# Mutations in a minibinder against a glutaredoxin domain-containing protein

The surface covered by the binder combined a helix, the edges of several strands and nearby loops, including one close to the N-terminus. It presented leucine, isoleucine and aromatic side chains, bordered by charged residues. The target was a glutaredoxin domain-containing protein from the Terrabacteria group, and the binder was an 84-residue miniprotein that met it through its first two helices. All structures were computed, and every gain, loss or lack of change is an estimate rather than a measurement.

Target sequence: MTQDRGASLGLSEGIIIYGTDWCPDCIRARRFLDRNKVAYTWIDTDKDRLAEAFVRHSNNGKRIVPTILFPDGTILAEPSDQALAEKLELPE

Starting binder: SLKEERAFVREIRRNILRIKRLAKKSENLNRVKIYLFKIKAILKFAQEDYKKAYPENKDDFKENIKMAKKLIKKIKKKIARLAA

Each variant was made by mutating the running best, which at first was the starting binder.

## Leucine in place of Glu11

Leucine in place of Glu11, in helix 1, was predicted to boost binding and became part of the running best. The glutamate had touched target Leu50 and lain near the like-charged target Asp48, whereas the leucine made no stable contact. The binder shifted, and its Lys25 formed a salt bridge with target Glu13. Either relief of repulsion or the new placement may have helped.

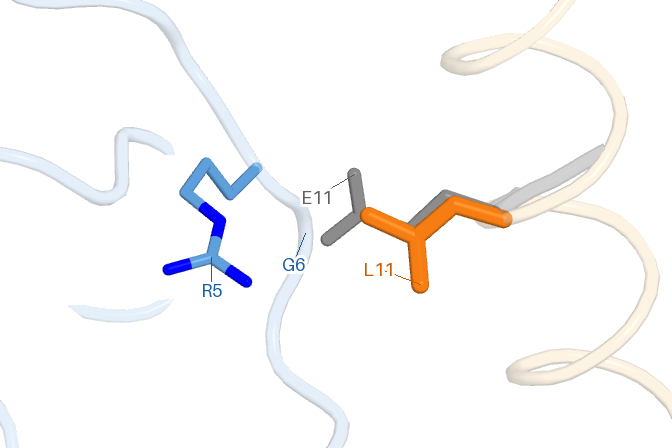
Leucine (orange) in place of Glu11 (gray), with target Arg5 and Gly6 (blue) and the old binder superposed on the new pose. Dashes in these pictures mark polar contacts in a single prediction; only those that persist from model to model count as bonds in the text.

## Tryptophan in place of Phe45

Tryptophan in place of Phe45, in helix 2, had a strongly negative predicted effect. The phenylalanine had rested against target Arg49 and Leu50, but the variant could not be placed reliably on the target. The larger ring probably did not fit against the target helix.

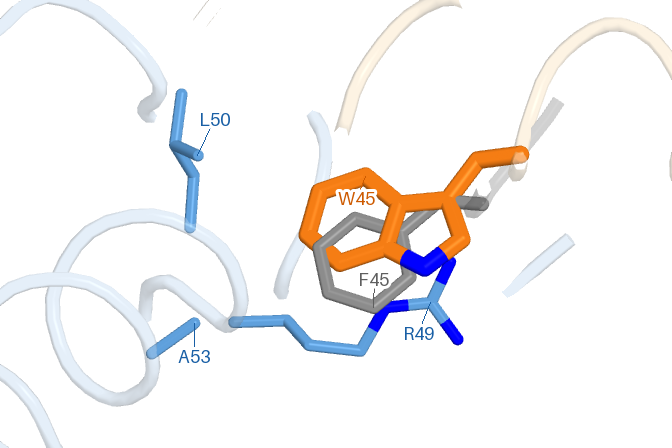
Tryptophan in place of Phe45, with target Arg49, Leu50 and Ala53.

## Threonine in place of Asp49

With threonine in place of Asp49, in helix 2, the variant scored below the running best. The aspartate had formed a salt bridge with target Arg49, which the neutral threonine only grazed. Loss of this charge pair was a likely cause, although the binder also shifted.

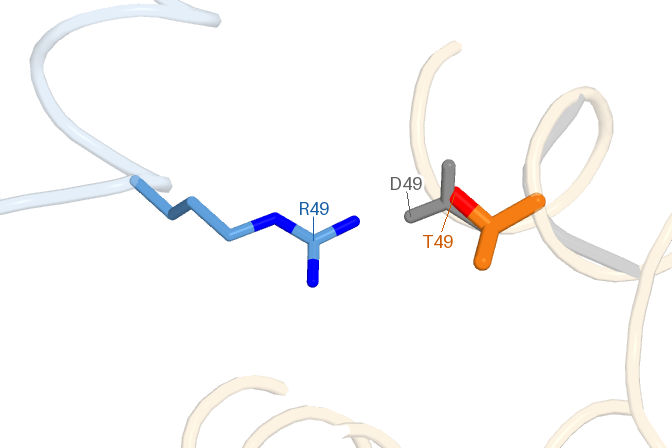
Threonine in place of Asp49, with target Arg49 and the old binder superposed on the new pose.

## Glycine in place of Lys38

Glycine in place of Lys38, in helix 2, was predicted to diminish binding. The lysine had lain against target Phe54 and hydrogen-bonded to target Tyr18 and the Gly10 backbone. Lacking a side chain, glycine replaced these interactions with only a marginal contact to target Leu9, and it may also have loosened the helix.

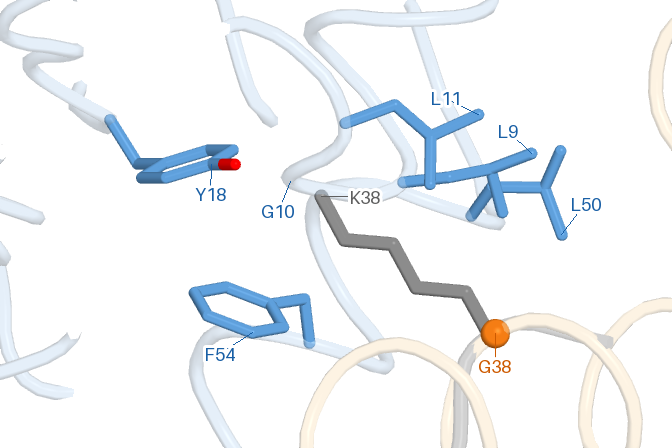
Glycine in place of Lys38, with target Leu9, Gly10, Tyr18 and Phe54.

## Proline in place of Ala41 and valine in place of Phe45

Proline in place of Ala41, together with valine in place of Phe45, had a positive predicted effect, and both were carried forward. The alanine had scarcely reached target Leu50, whereas the proline sat against target Ala53, Phe54 and His57. The valine kept the phenylalanine's contact with target Leu50 but not with Arg49.

The pose shifted, bringing binder Phe8 onto target Arg49 and Leu50 and breaking the salt bridge made by binder Lys25. Proline usually strains a helix, but these two compact nonpolar residues may have seated helix 2 better. Their contributions were not separated.

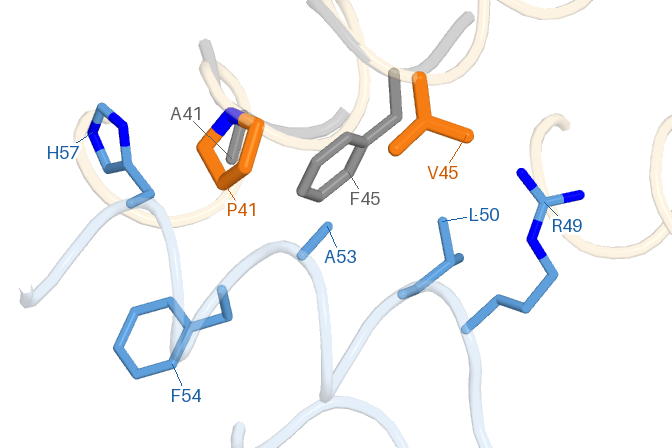
Proline in place of Ala41 and valine in place of Phe45, with target Leu50, Ala53, Phe54 and His57 and the old binder superposed on the new pose.

## Alanine in place of Lys38 and glutamate in place of Ile42

The variant with alanine in place of Lys38 and glutamate in place of Ile42 scored far below the running best. The lysine had hydrogen-bonded to the target's loop backbone and Tyr18, and the isoleucine had brushed target Leu50. No dependable pose emerged for the variant. Removing those bonds and putting an acid near nonpolar surface could both have contributed.

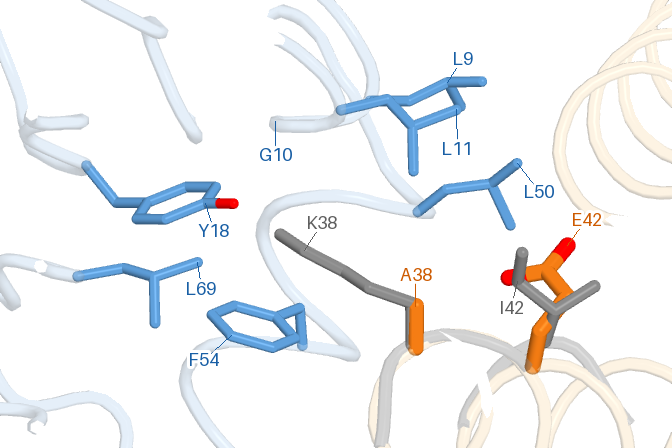
Alanine in place of Lys38 and glutamate in place of Ile42, superposed on the earlier pose, with target Leu9, Tyr18, Leu50 and Phe54.

## Arginine in place of Asn30

Arginine in place of Asn30, in helix 2, had a neutral predicted effect and was not retained. Both residues lay against target Asp72, and the added positive charge produced no salt bridge.

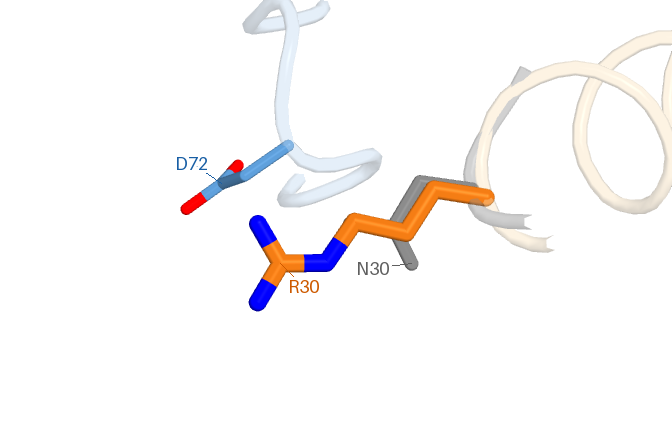
Arginine in place of Asn30, with target Asp72.

## Alanine in place of Leu22 and valine in place of Asp49

Alanine in place of Leu22, combined with valine in place of Asp49, was predicted to diminish binding sharply. In helix 1, the short alanine lost most of the leucine's contact with target Leu11. In helix 2, valine could not maintain the salt bridge to target Arg49. Both losses plausibly mattered, and the second echoed the threonine variant.

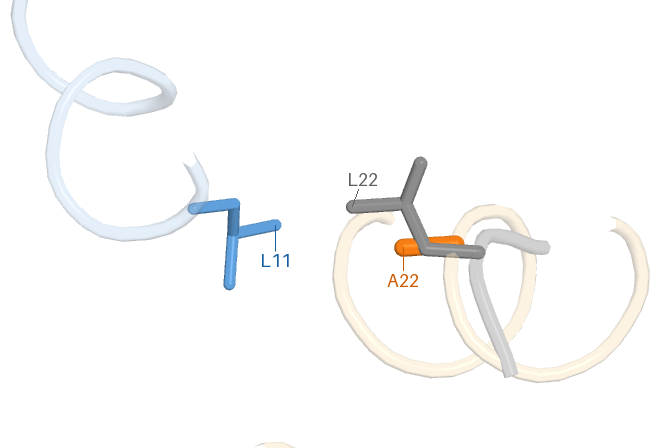
Alanine in place of Leu22, with target Leu11.

## Phenylalanine in place of Lys38

For phenylalanine in place of Lys38, the predicted effect was negative. The ring contacted target Leu9, Gly10, Leu11, Phe54 and Leu69, but could not reproduce the lysine's hydrogen bonds to target Tyr18 and the Leu9 and Gly10 backbone. Nonpolar packing apparently did not compensate for leaving these polar groups without their partner.

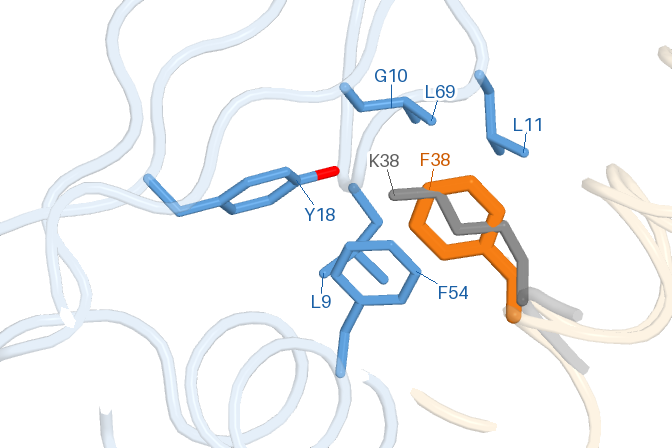
Phenylalanine in place of Lys38, with target Leu9, Gly10, Leu11, Tyr18, Phe54 and Leu69.

## Glutamine in place of Phe8

Glutamine in place of Phe8, in helix 1, scored below the running best. The ring had covered target Arg49 and Leu50. Glutamine still touched that arginine and hydrogen-bonded to it but no longer reached the leucine, suggesting that nonpolar coverage was worth more here than the new bond.

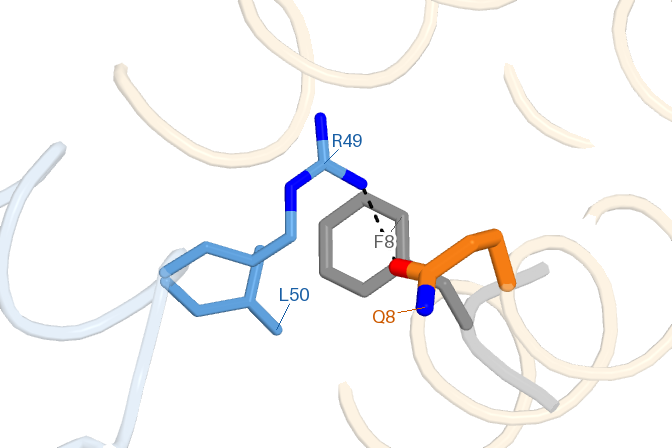
Glutamine in place of Phe8, with target Arg49 and Leu50.

## Leucine in place of Phe8 and phenylalanine in place of Lys38

Pairing leucine in place of Phe8 with phenylalanine in place of Lys38 had a large negative predicted effect. The leucine lost target Leu50 and only skimmed target Arg49, while the ring at position 38 again packed without hydrogen bonds. The drop exceeded that for Phe38 alone, implying that position 8 needed size or aromatic shape as well as nonpolar character.

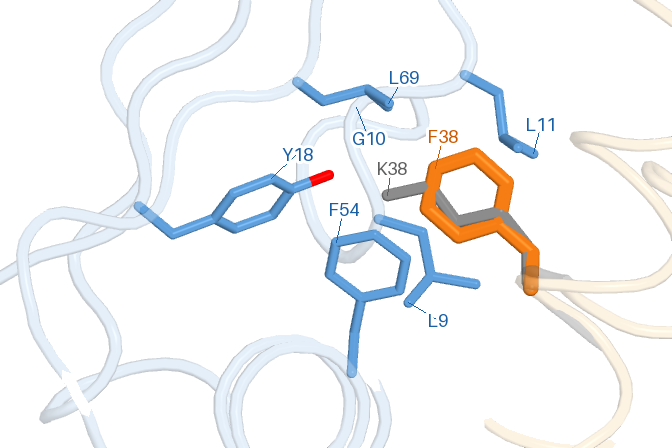
Phenylalanine in place of Lys38, with target Leu9, Leu11, Tyr18, Phe54 and Leu69.

## Glutamate in place of Leu11 and methionine in place of Phe37

Glutamate in place of binder Leu11 and methionine in place of Phe37 were together predicted to boost binding, giving a new running best. The restored glutamate touched target Leu50, as the leucine had, and again lay near target Asp48. In helix 2, methionine kept the ring's contacts with target Phe54 and Ile75 but not with His57 and Ser58, and binder Ile34 gained target Leu69. A flexible chain may have suited this nonpolar patch better, although this variant alone could not assign the gain.

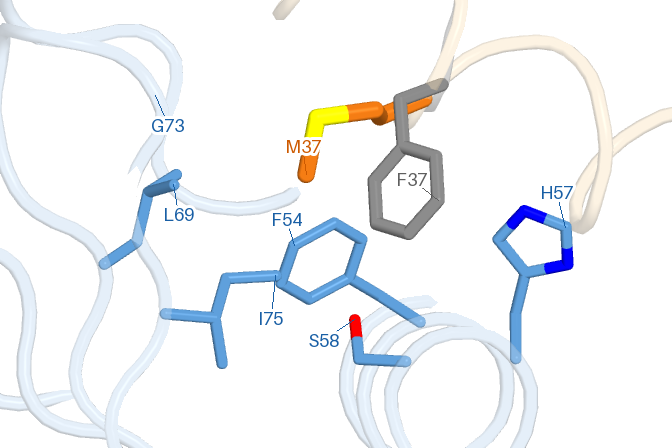
Methionine in place of Phe37, with target Phe54, His57, Ser58, Leu69 and Ile75.

## Lysine in place of Arg18 and glutamine in place of Lys38

With lysine in place of Arg18 and glutamine in place of Lys38, binding was predicted to diminish. The new lysine in helix 1 preserved the contact with target Leu11 and added a salt bridge to target Asp4. The glutamine kept the hydrogen bond to the target Leu9 backbone but lost both the bond to target Tyr18 and the contact with target Leu11, which may have outweighed that addition.

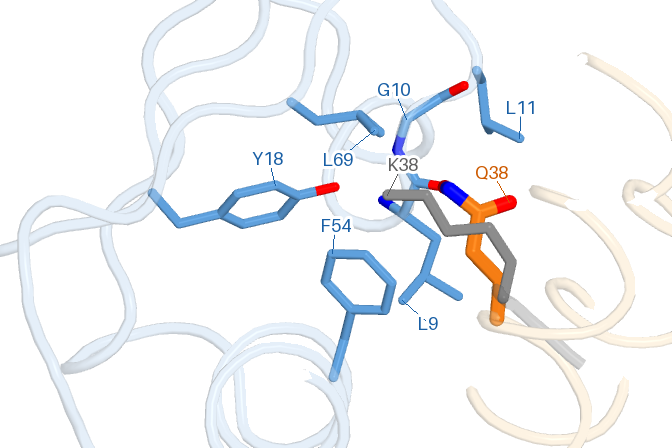
Glutamine in place of Lys38, with target Leu9, Leu11, Tyr18 and Phe54.

## Leucine in place of Glu4

Leucine in place of Glu4 scored about level with the running best and was not kept. Neither residue, near the start of helix 1, made a lasting contact with the target.

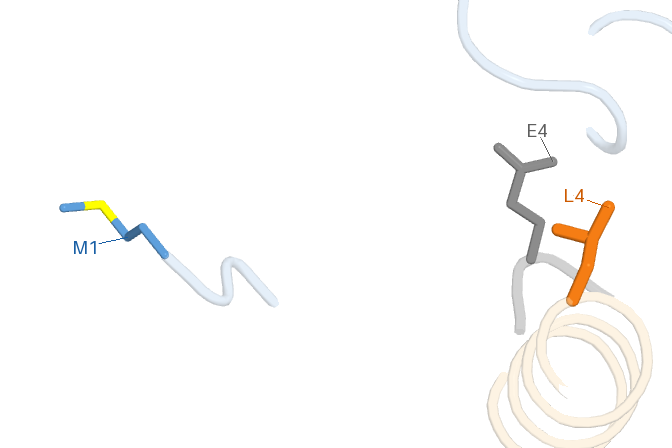
Leucine in place of Glu4, with target Met1.

## Tryptophan in place of Arg31 and valine in place of Met37

Tryptophan in place of Arg31, with valine in place of Met37, scored far below the running best. The arginine, in helix 2, had hydrogen-bonded to the backbone of target Leu11 and Ser12. Tryptophan instead lay against target Leu69, Pro71 and Gly73 and bonded to that proline's backbone. Valine kept target Phe54 but traded Ile75 for His57. Release of the N-terminal loop, the shorter reach of valine, or both could have been responsible.

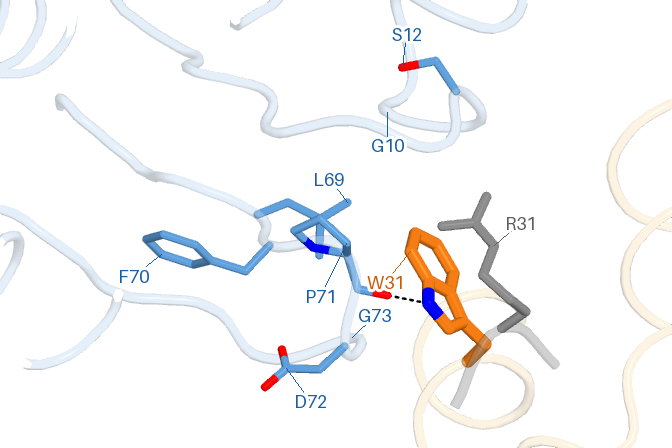
Tryptophan in place of Arg31, with target Ser12, Leu69, Pro71 and Gly73.

## Leucine in place of Glu11 alongside Met37

Leucine in place of Glu11 now had a neutral predicted effect, so the glutamate stayed. Both touched target Leu50, and removing the charge near target Asp48 brought no evident benefit. This pointed to Met37 as the source of the earlier paired gain, and suggested that leucine's advantage in the first variant depended on that sequence and pose.

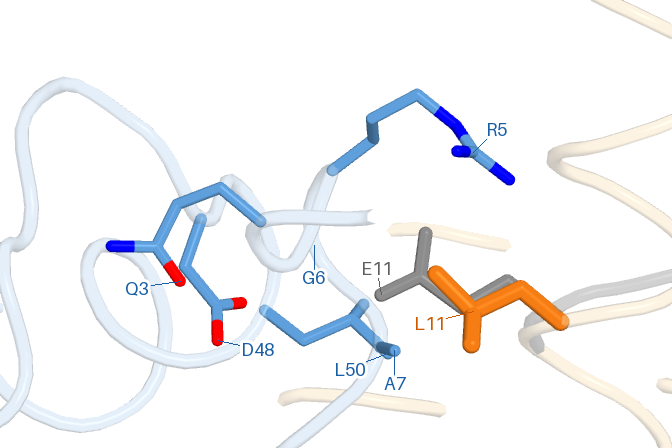
Leucine in place of Glu11, with target Gly6, Asp48 and Leu50.

## Asparagine in place of Glu11 and lysine in place of Arg18

Asparagine in place of Glu11 and lysine in place of Arg18 left predicted binding essentially unchanged, and neither was retained. Asparagine had only a slight contact with target Gly6 and Leu50, while lysine matched the arginine's packing against target Leu11. This tolerance suggested that Gln38 had caused the decline in the other variant carrying Lys18.

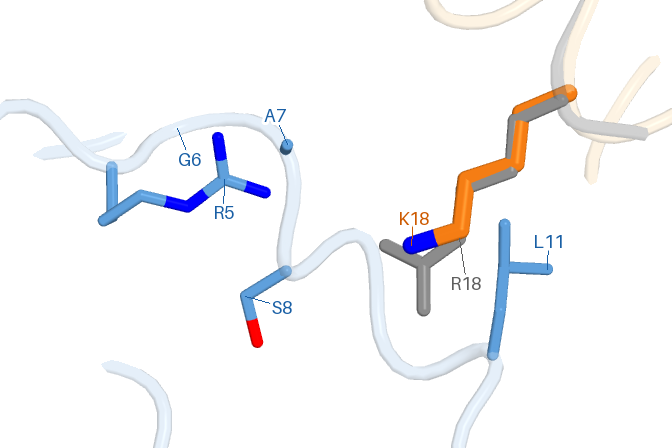
Lysine in place of Arg18, with target Ser8 and Leu11.

## Glutamate in place of Arg14 and valine in place of Arg31

The predicted effect of glutamate in place of Arg14 with valine in place of Arg31 was negative. Position 14, in helix 1, had no persistent target contact before or after. Valine lost the hydrogen bonds from Arg31 to the target loop and its contact with target Glu13. That was the likelier cause, although the charge reversal could not be excluded.

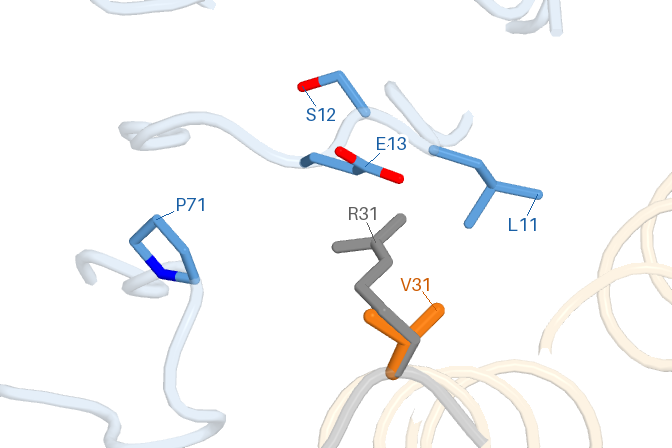
Valine in place of Arg31, with target Leu11, Ser12 and Glu13.

## Tyrosine in place of Ile34

Tyrosine in place of Ile34, in helix 2, was predicted to diminish binding greatly. The isoleucine had fitted against target Leu69 and Gly73. Tyrosine kept the former, reached target Gly10 and Leu11, and hydrogen-bonded to the Gly10 backbone, while binder Ile42 lost target Leu9. These contacts did not explain so large a drop, though crowding by the ring was possible.

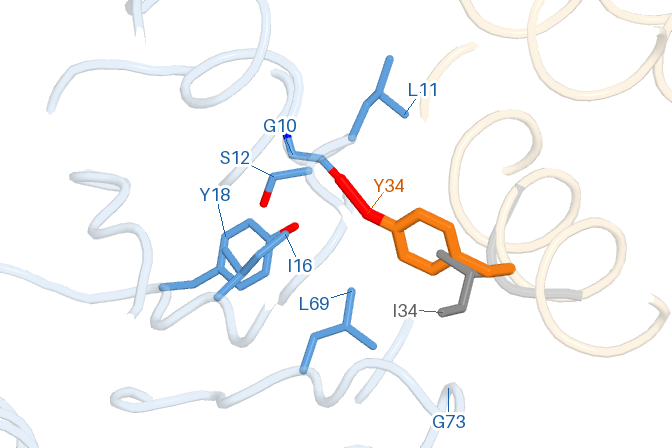
Tyrosine in place of Ile34, with target Gly10, Leu11, Leu69 and Gly73.

## The final design and the target's preferences

The best design overall carried methionine in place of Phe37, proline in place of Ala41 and valine in place of Phe45, with position 11 back at glutamate. It scored far above the starting binder, and its interface was predicted with confidence.

Final binder: SLKEERAFVREIRRNILRIKRLAKKSENLNRVKIYLMKIKPILKVAQEDYKKAYPENKDDFKENIKMAKKLIKKIKKKIARLAA

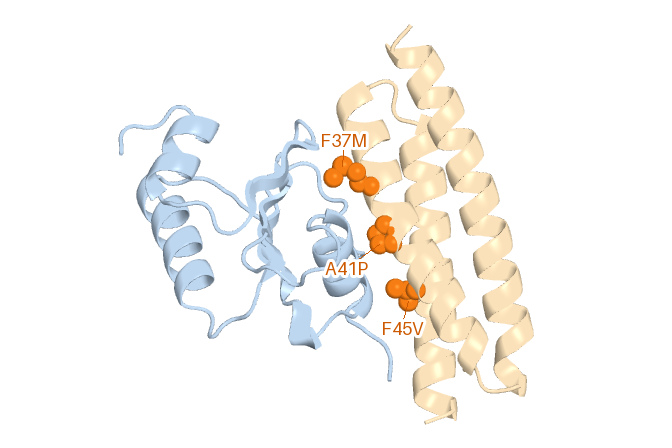
The final complex, with the target in pale blue, the binder in pale orange and the side chains that differ from the start as orange spheres.

The predictions favored nonpolar side chains of modest bulk along helix 2: Ile34 against target Leu69 and Gly73, Met37 against target Phe54 and Ile75, and the Pro41 and Val45 pair against the target helix. In helix 1, they favored an aromatic ring at position 8 over target Arg49 and Leu50, and probably a leucine at position 22 against target Leu11.

Among polar residues, they favored Lys38, which reached both the target's loop backbone and Tyr18, and Asp49, which paired with target Arg49. Arg31 also appeared to hold the loop, although it was only changed alongside other mutations. Binder positions 4, 11, 18 and 30 tolerated the replacements tried in the later designs. The predictions argued against bulky rings at positions 34 and 45, smaller or polar residues at position 8, and any exchange of the Lys38 hydrogen bonds or the Asp49 salt bridge for packing alone.